The target was a nucleotidyltransferase domain-containing protein from the TACK group, or possibly one domain of it. Its site combined a hydrophobic helical face with a neighbouring strand, loops and several charged side chains.

Target sequence: MDKHIIMDALERRKIHDNLGSYLEKIKMLILKVDPKAEIYLFGSVAEKKHTYSSDVDILVVTKENKLKILNELVKEEFTNFFEIHIKKPEEIGWYKKMAKLIRIF

The starting design, a 90-residue minibinder: SKKERRDIIAIFSIIYTFLSLQFKRYGIKGGGKFLKEFARVMKKLGSMSYEQMARALKRLFRKLKRLFGKKYPRLIKLAKRHIRYVIPVD

Here is the predicted structure of the unmutated complex.
């Protein structure tokens, strides 16, 4: 078995067990670029249907250039275990209709 | 346009940062040399046409595929989850 598969599973478990602190760090990274950004959980974690193998889905709503947000996030390796959607306010209509959104700040 | 060039420069920077972390995580032999080549391309972006930038990025990803070997599909899957706006599609 590839040791990196095992280490990824352990890190994913750590993220899920400590989700609040990782979400706070994501918040700080995003707000550094756009203090008015809105950040939501959605997907299986927001619906409480997740397992340790589940993605943690994040929606970031910002008027800023998404590449600036992504550049800050990519610096932190733990963000590899999050699926981060970066959208402008006018682009979120379907998320509001189709997903359970939990604002995390 | 000026905005498009800034976006392309940001794209190269994001890919560089992501790859530097993955080379460290996977312990890929030749990763340091590859990153130096990547950085040389980044320093020349201001003097390249968009076609030259595209060819340079394509060439770098072919080398990246060879460096990661059997781990390349996993690398690309991870990149598509996290920096999907910037990863070239095959």
């Amino acid at each position: 078995m590839d040791k990196h598969i095992i280490m990824d599973a352990l890190e994913r478990r750590k993220i899920h067990d400590n989700l609040g602190s990782y979400l706070e760090k994501i918040k700080m990274l995003i707000l550094k670029v756009d203090p008015k950004a809105e950040i939501y959980l959605f997907g299986s974690v927001a619906e409480k249907k997740h397992t340790y193998s589940s993605d943690v889905d994040i929606l970031v709503v910002t008027k800023e250039n998404k590449l600036k947000i992504l550049n800050e996030l990519v610096k932190e390796e733990f963000t590899n275990f999050f699926e981060i959607h970066i959208k402008k306010p006018e682009e979120i209509g379907w998320y509001k209709k189709m997903a359970k959104l939990i604002r995390i700040f | 346009s000026k905005k498009e060039r800034r976006d392309i420069i940001a794209i190269f920077s994001i890919i560089y940062t992501f790859l530097s972390l993955q080379f460290k995580r996977y312990g890929i032999k030749g990763g340091g040399k590859f990153l130096k080549e990547f950085a040389r391309v980044m320093k020349k972006l201001g003097s390249m046409s968009y076609e030259q930038m595209a060819r340079a990025l394509k060439r770098l990803f072919r080398k990246l595929k060879r460096l990661f070997g059997k781990k390349y599909p996993r690398l690309i899957k991870l990149a598509k989850r996290h920096i999907r706006y910037v990863i070239p599609v095959d």

At the start, the binder's first helix lay along target L67, L70, N71, V74 and K75 and reached toward target H4 and D8. Its fourth helix followed the target's loop and strand from T79 to I86 and formed salt bridges with target D8, D55 and E83. All structures and outcomes here were computed, and none was measured experimentally.

With R81F, the binder's predicted hold on the target loosened. Binder R81, in the fourth helix, had formed a salt bridge with target D55 while sitting near the like charge of target R12. The phenylalanine design could not be placed reliably, so the loss of that charge pair was only a plausible cause. The starting design stayed.

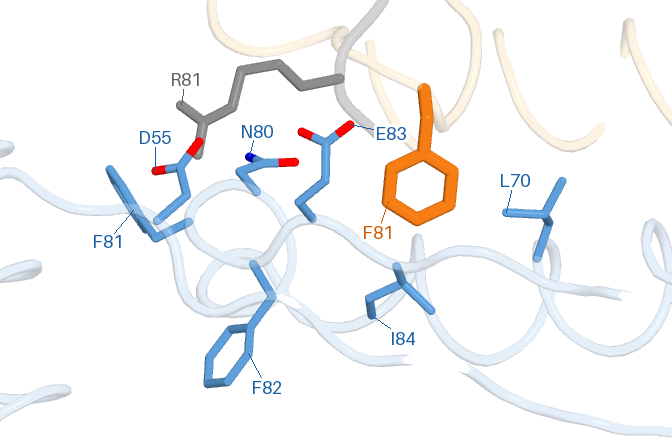
R81F near target D55, F81 and E83, with the old side chain gray, the new one orange and target residues blue. Each close-up shows one of several predicted models, with close polar atoms joined by dashes; the discussion ignores those that don't recur across predictions.

The H82N design was predicted to bind far better and became the best design so far. The fourth-helix histidine had rested against target residues 79 to 82, hydrogen bonding to their backbone, whereas asparagine only grazed target L70. Elsewhere, binder Q22 gained a hydrogen bond to target N80, and binder R81 was no longer close to target R12. Removing the ring may have let the whole interface settle more comfortably.

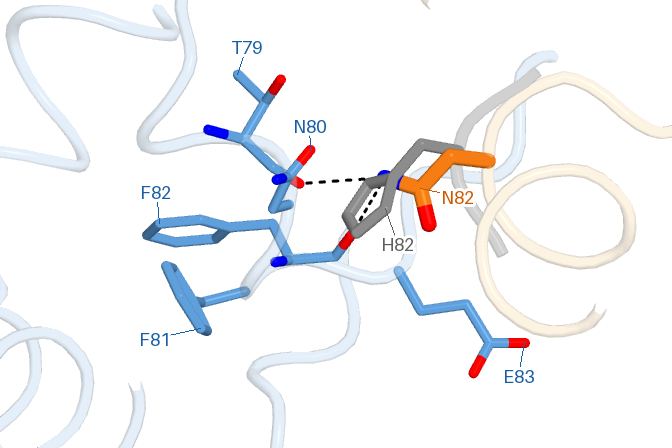
H82N beside target T79, N80, F81 and F82.

Adding E4K, R5K and Y85F greatly improved the predicted grip, and all three were carried forward. Binder positions 4 and 5 had no lasting contact before or after. At fourth-helix position 85, phenylalanine kept tyrosine's contacts with target K66 and L70, added target I86, and had a backbone hydrogen bond to K66 in place of the bond to target I84. A less polar ring plausibly suited this patch, though its effect was not separated from that of the lysines.

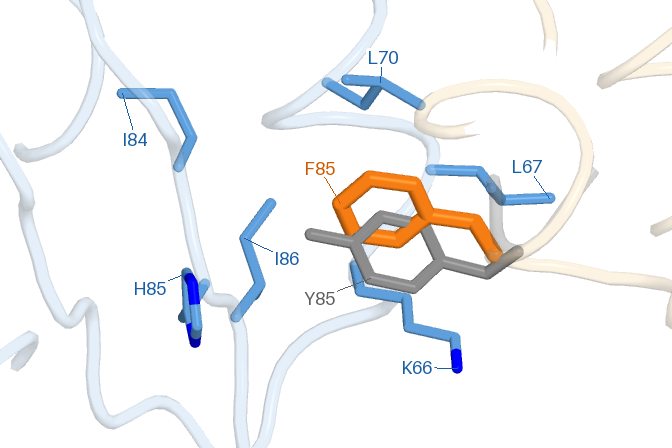
Y85F among target K66, L70, I84 and I86.

With Y26I, L78Q and N82R, the modelled hold became far looser than in the best design so far. Isoleucine at first-helix position 26 still met target H4 but lost tyrosine's hydrogen bond to target D8. Binder Q78 and R82 both hydrogen bonded to target N80, while binder Q22 stopped doing so. The new polar contacts apparently did not make up for those lost.

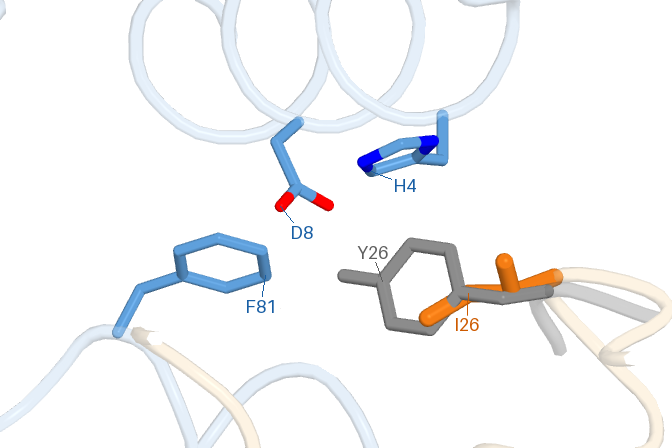
Y26I near target H4, D8 and F81.

The Y72R design was predicted to bind far worse and was dropped. Binder Y72, in a loop, had leaned against target H4, and arginine did too. An aromatic ring may suit that histidine better than a flexible, charged chain. The effects also spread, with binder F85 losing its backbone hydrogen bond to target K66.

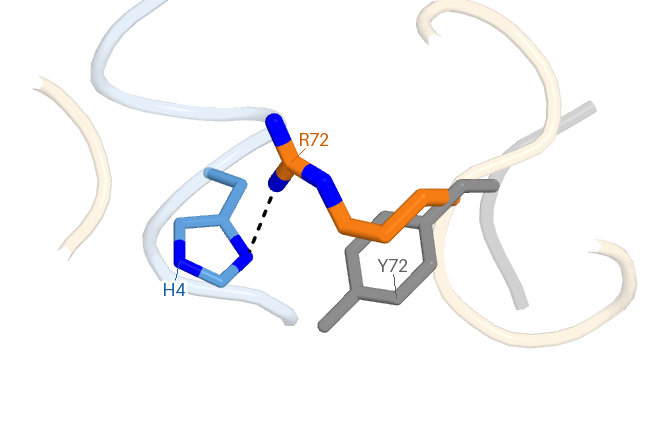
Y72R beside target H4.

Introducing F18V, Y26S and F85L greatly loosened the predicted grip. Each replaced an aromatic ring with something smaller. Binder V18 sat against target V74, but S26 lost target D8 and only brushed target H4, and L85 lost target I86 and kept only faint contacts nearby. Poorer filling at positions 26 and 85 was a reasonable explanation, although no change was isolated.

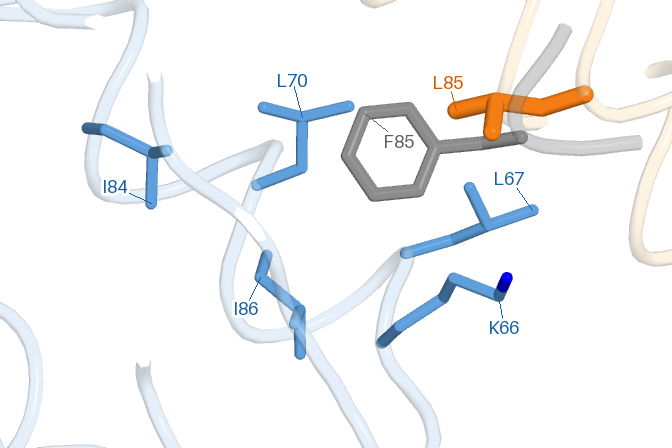
F85L among target K66, L67, L70 and I86.

With I11E, Y26L and L78E, the computed hold weakened sharply. Binder I11 had lain at the edge of target L67 and L70, Y26 had bonded to target D8, and L78 had rested on target N80. No dependable arrangement emerged for the new design. A charge beside leucines and the removal of a hydroxyl were both possible costs.

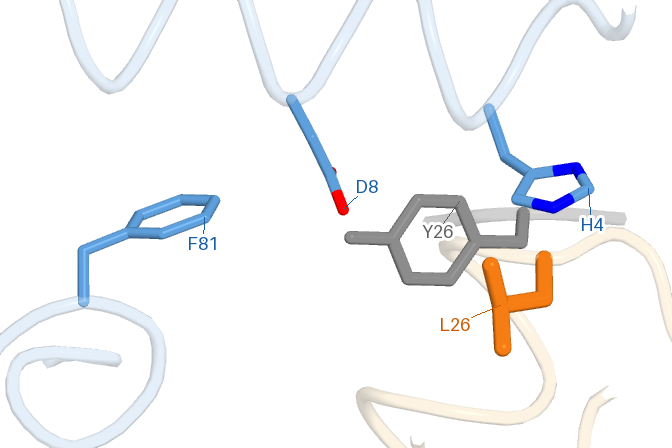
Y26L laid onto the earlier design's pose, near target H4, D8 and F81.

The design with I14Q, L78Y and R81L was predicted to bind far worse. Binder I14 had nestled among target L67, L70, N71 and V74, and binder R81 had paired with target D55 and E83. The changes put a polar group at the hydrophobic patch, a hydrophobic one at the acids and a larger ring by target N80. These mismatches were inferred from the earlier structure, since the new placement was uncertain.

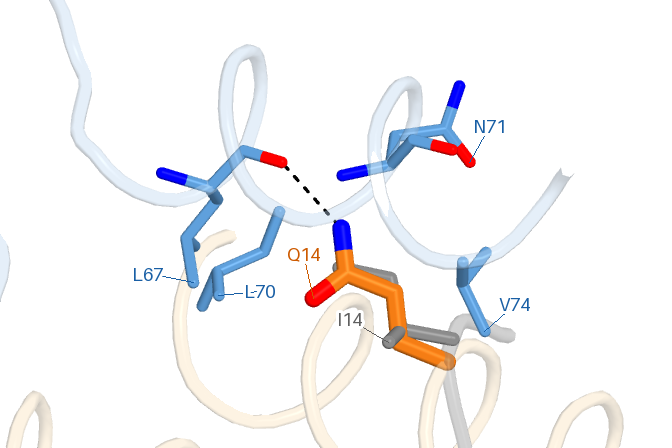
I14Q among target L67, L70, N71 and V74.

Grafting I11V, Y72E and R81N onto the best design so far greatly weakened its predicted grip. Binder V11 touched target L67, and E72 hydrogen bonded to target H4 where the ring had rested. Binder N81 made no lasting contact, leaving both of arginine's salt bridges broken. A short, neutral side chain probably could not serve those acids, though the other changes may have contributed.

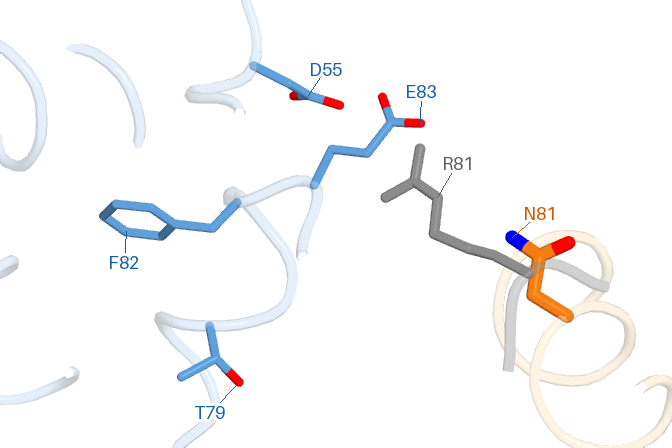
R81N near target D55, F82 and E83.

With I11M, R81Y and N82V, the predicted hold loosened. Binder M11 and V82 made only glancing contacts, as their predecessors had. Binder Y81 hydrogen bonded to the backbone of target I84 instead of pairing with target D55 and E83. That exchange of salt bridges for a neutral bond seemed the likeliest cost.

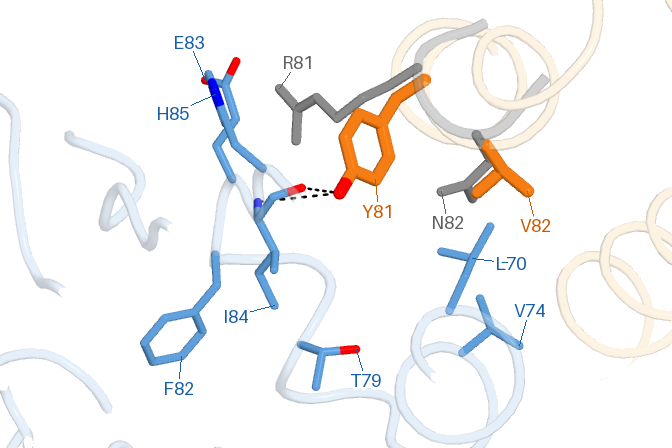
R81Y and N82V near target L70, V74, E83 and I84.

The N82L design brought neither gain nor loss in predicted binding, so asparagine stayed. Leucine sat more fully against target L70 and V74, which asparagine had only skimmed. The position evidently tolerated either side chain, and the extra hydrophobic contact earned nothing clear.

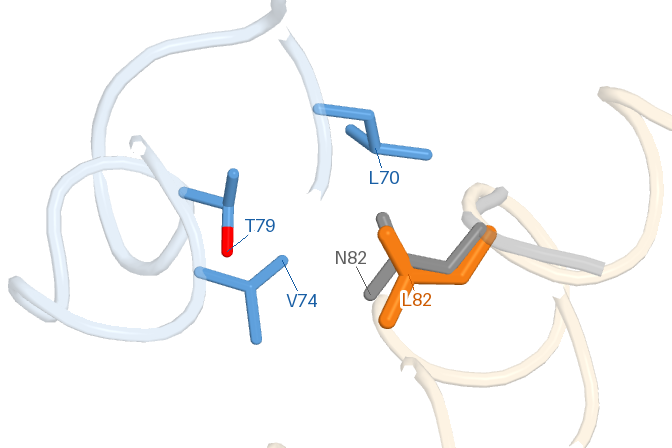
N82L beside target L70, V74 and T79.

Adding L21M, R74Y and F85A greatly loosened the modelled grip. Binder M21 kept leucine's contacts with target K75 and E77. In the fourth helix, Y74 hydrogen bonded to target R12 and D55 but gave up arginine's salt bridge to D55. Binder A85 kept the backbone bond to target K66 while losing the ring's contacts with target K66, L70 and I86. Either the lost charge or the lost bulk could have mattered.

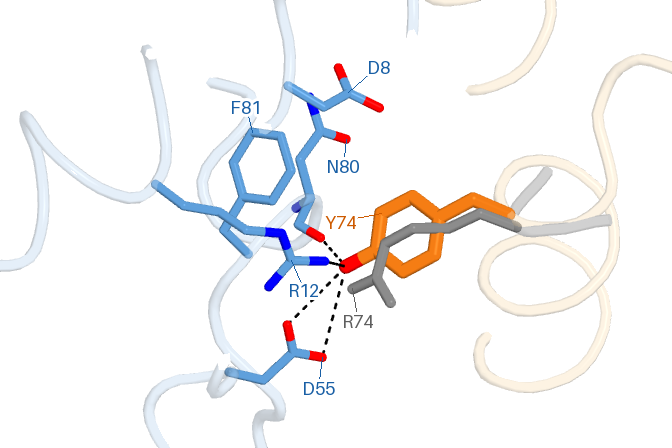
R74Y among target R12, D55, N80 and F81.

With A10R, F18V and R74K, the predicted hold became much weaker. Binder R10 reached target L67 but brought its positive charge near target K68, while V18 again met target V74. Binder K74 paired with target D8 instead of D55 and lacked arginine's bond to the target N80 backbone. Binder R81 lost D55 too, suggesting that keeping the charge at 74 might not preserve the network.

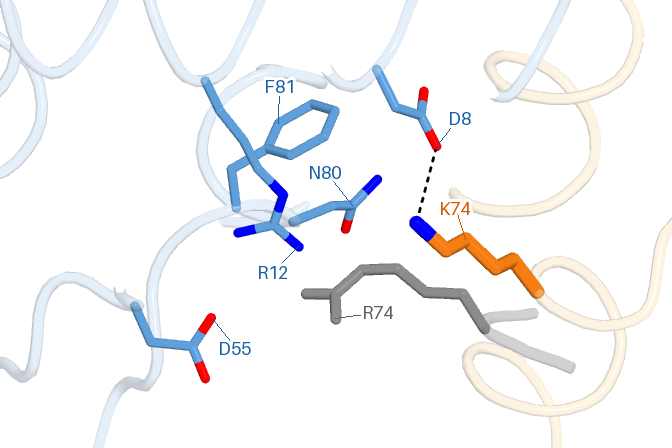
R74K near target D8, R12, D55 and N80.

The design with R74H, L78I and R81S was predicted to bind far worse. These positions, on successive turns of the fourth helix, had engaged target D55, N80 and E83, and none of the replacements kept a steady contact. Added first-helix contacts with target L67 apparently could not offset the release of this face.

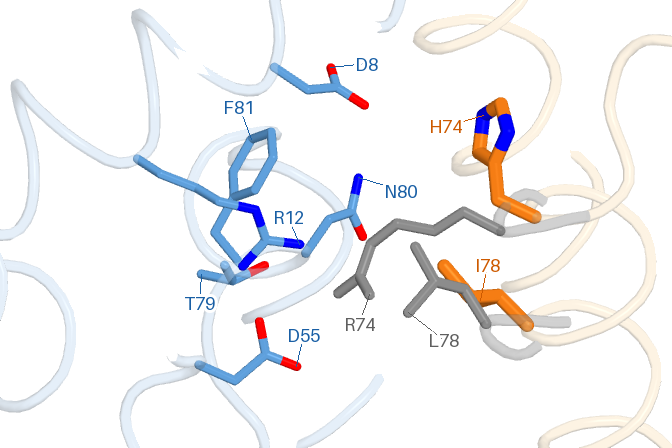
R74H and L78I near target R12, D55, N80 and F81.

Introducing L21Y, R74E and L78Y greatly weakened the computed grip. The binder shifted, with Y21 bonding to the backbone of target K75, Y78 making only light contacts and I14 losing target L67. Binder E74 lost arginine's bonds to target D55 and N80. Repulsion from D55 may have contributed, as may the two bulkier rings.

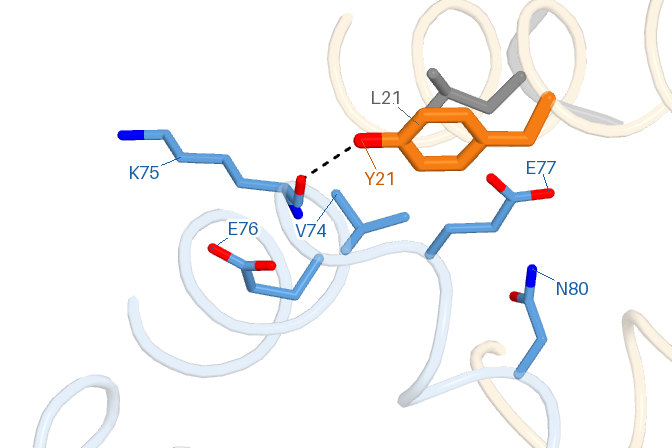
L21Y beside target V74, K75 and E77.

With A10M, the predicted hold was essentially unchanged, and alanine was retained. This first-helix position had only brushed target L67, while methionine lay against both L67 and target K68. There seemed to be room for a longer side chain but little benefit in filling it.

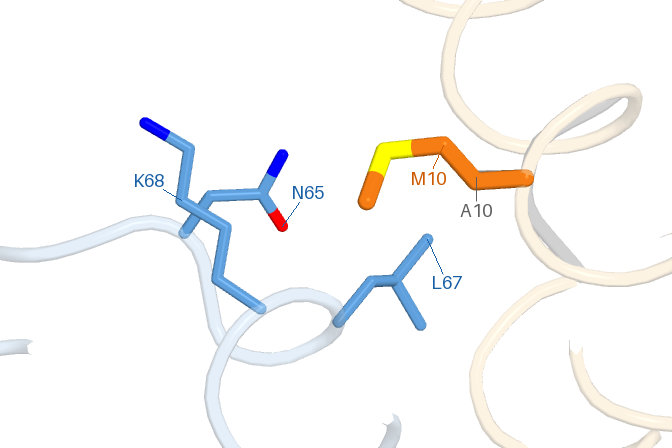
A10M near target N65, L67 and K68.

The design with K71R, Y72V and L78N was predicted to bind worse. Binder loop position 71 stayed in marginal contact with target H4, and V72 reached that histidine less well than tyrosine had. Binder N78 still touched target N80, but Q22 lost its hydrogen bond there. Either weakened contact could have accounted for the decline.

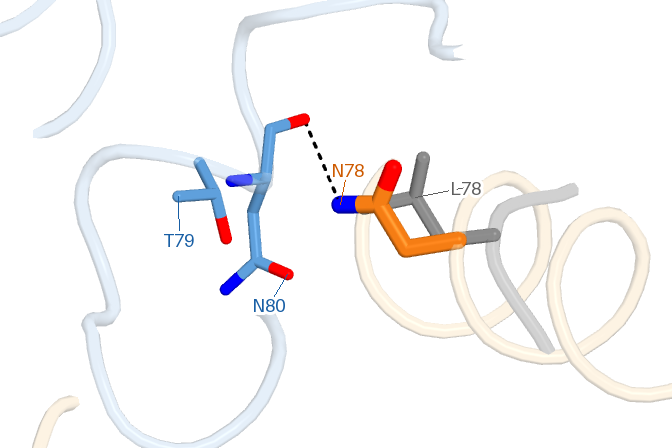
L78N beside target T79 and N80.

Grafting Y72S onto the best design so far greatly loosened its predicted grip. Serine made no lasting contact where tyrosine had met target H4, and binder F85 lost target I86. Together with the arginine result, this suggested that the size and flat shape of the ring mattered at this loop position.

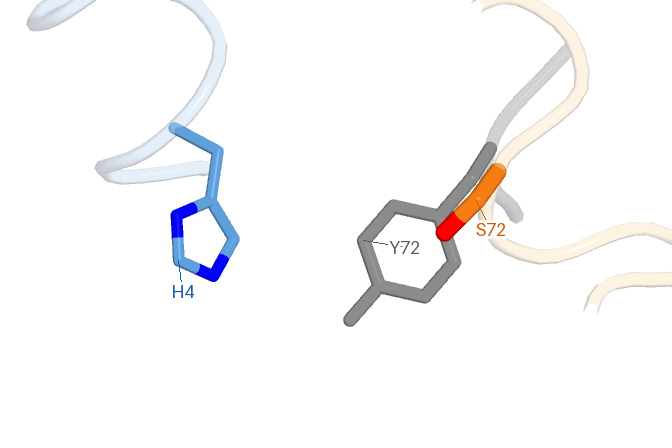
Y72S near target H4.

With L21H, the modelled hold loosened sharply. Histidine in the first helix touched target K75 and E77 just as leucine had, so the contacts did not explain the drop. Leucine may fit the nonpolar stems of those side chains better than a polar ring does.

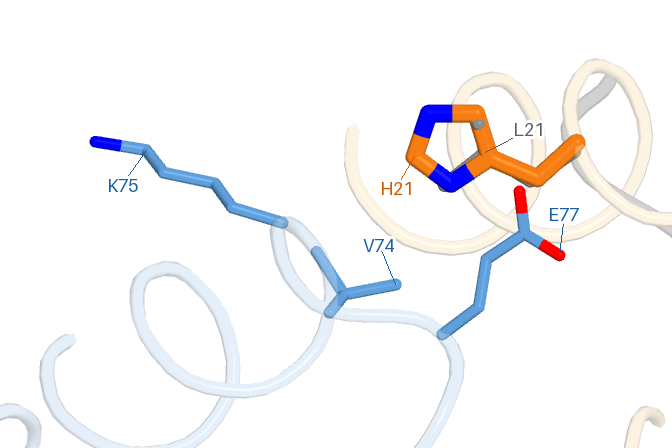
L21H beside target V74, K75 and E77.

The best design overall carried E4K, R5K, H82N and Y85F. It was predicted to bind far better than the start, with a confidently modelled interface.

Final sequence: SKKKKRDIIAIFSIIYTFLSLQFKRYGIKGGGKFLKEFARVMKKLGSMSYEQMARALKRLFRKLKRLFGKKYPRLIKLAKRNIRFVIPVD

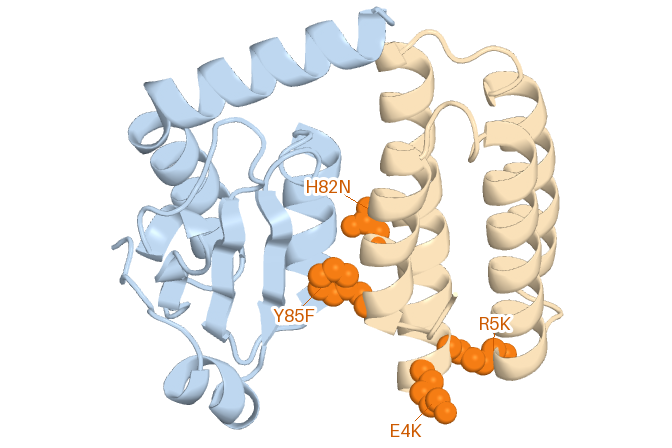
The final complex, with the target pale blue, the binder pale orange and the side chains changed from the start as orange spheres.

The predictions favored a binder that covered the target's hydrophobic face with nonpolar side chains: I14 among target L67, L70 and V74, L21 against target K75 and E77, and F85 against target K66, L70 and I86. Near target H4 and D8 they favored tyrosines at binder positions 26 and 72. On the fourth helix they favored arginines at 74 and 81, both reaching target D55 and the latter also target E83, with binder L78 and Q22 meeting target N80. Single changes supported L21, Y72 and R81 directly. The evidence for positions 14, 26, 74, 78 and 85 came from combined changes, and Q22 was never varied.

Binder position 82 did better with asparagine or leucine than with histidine, and position 10 accepted alanine or methionine. The predictions disfavored designs that shrank the interface aromatics, neutralized or reversed those arginines, or put polar groups at the nonpolar positions of the first helix. Added contacts alone were a poor guide to better predicted binding.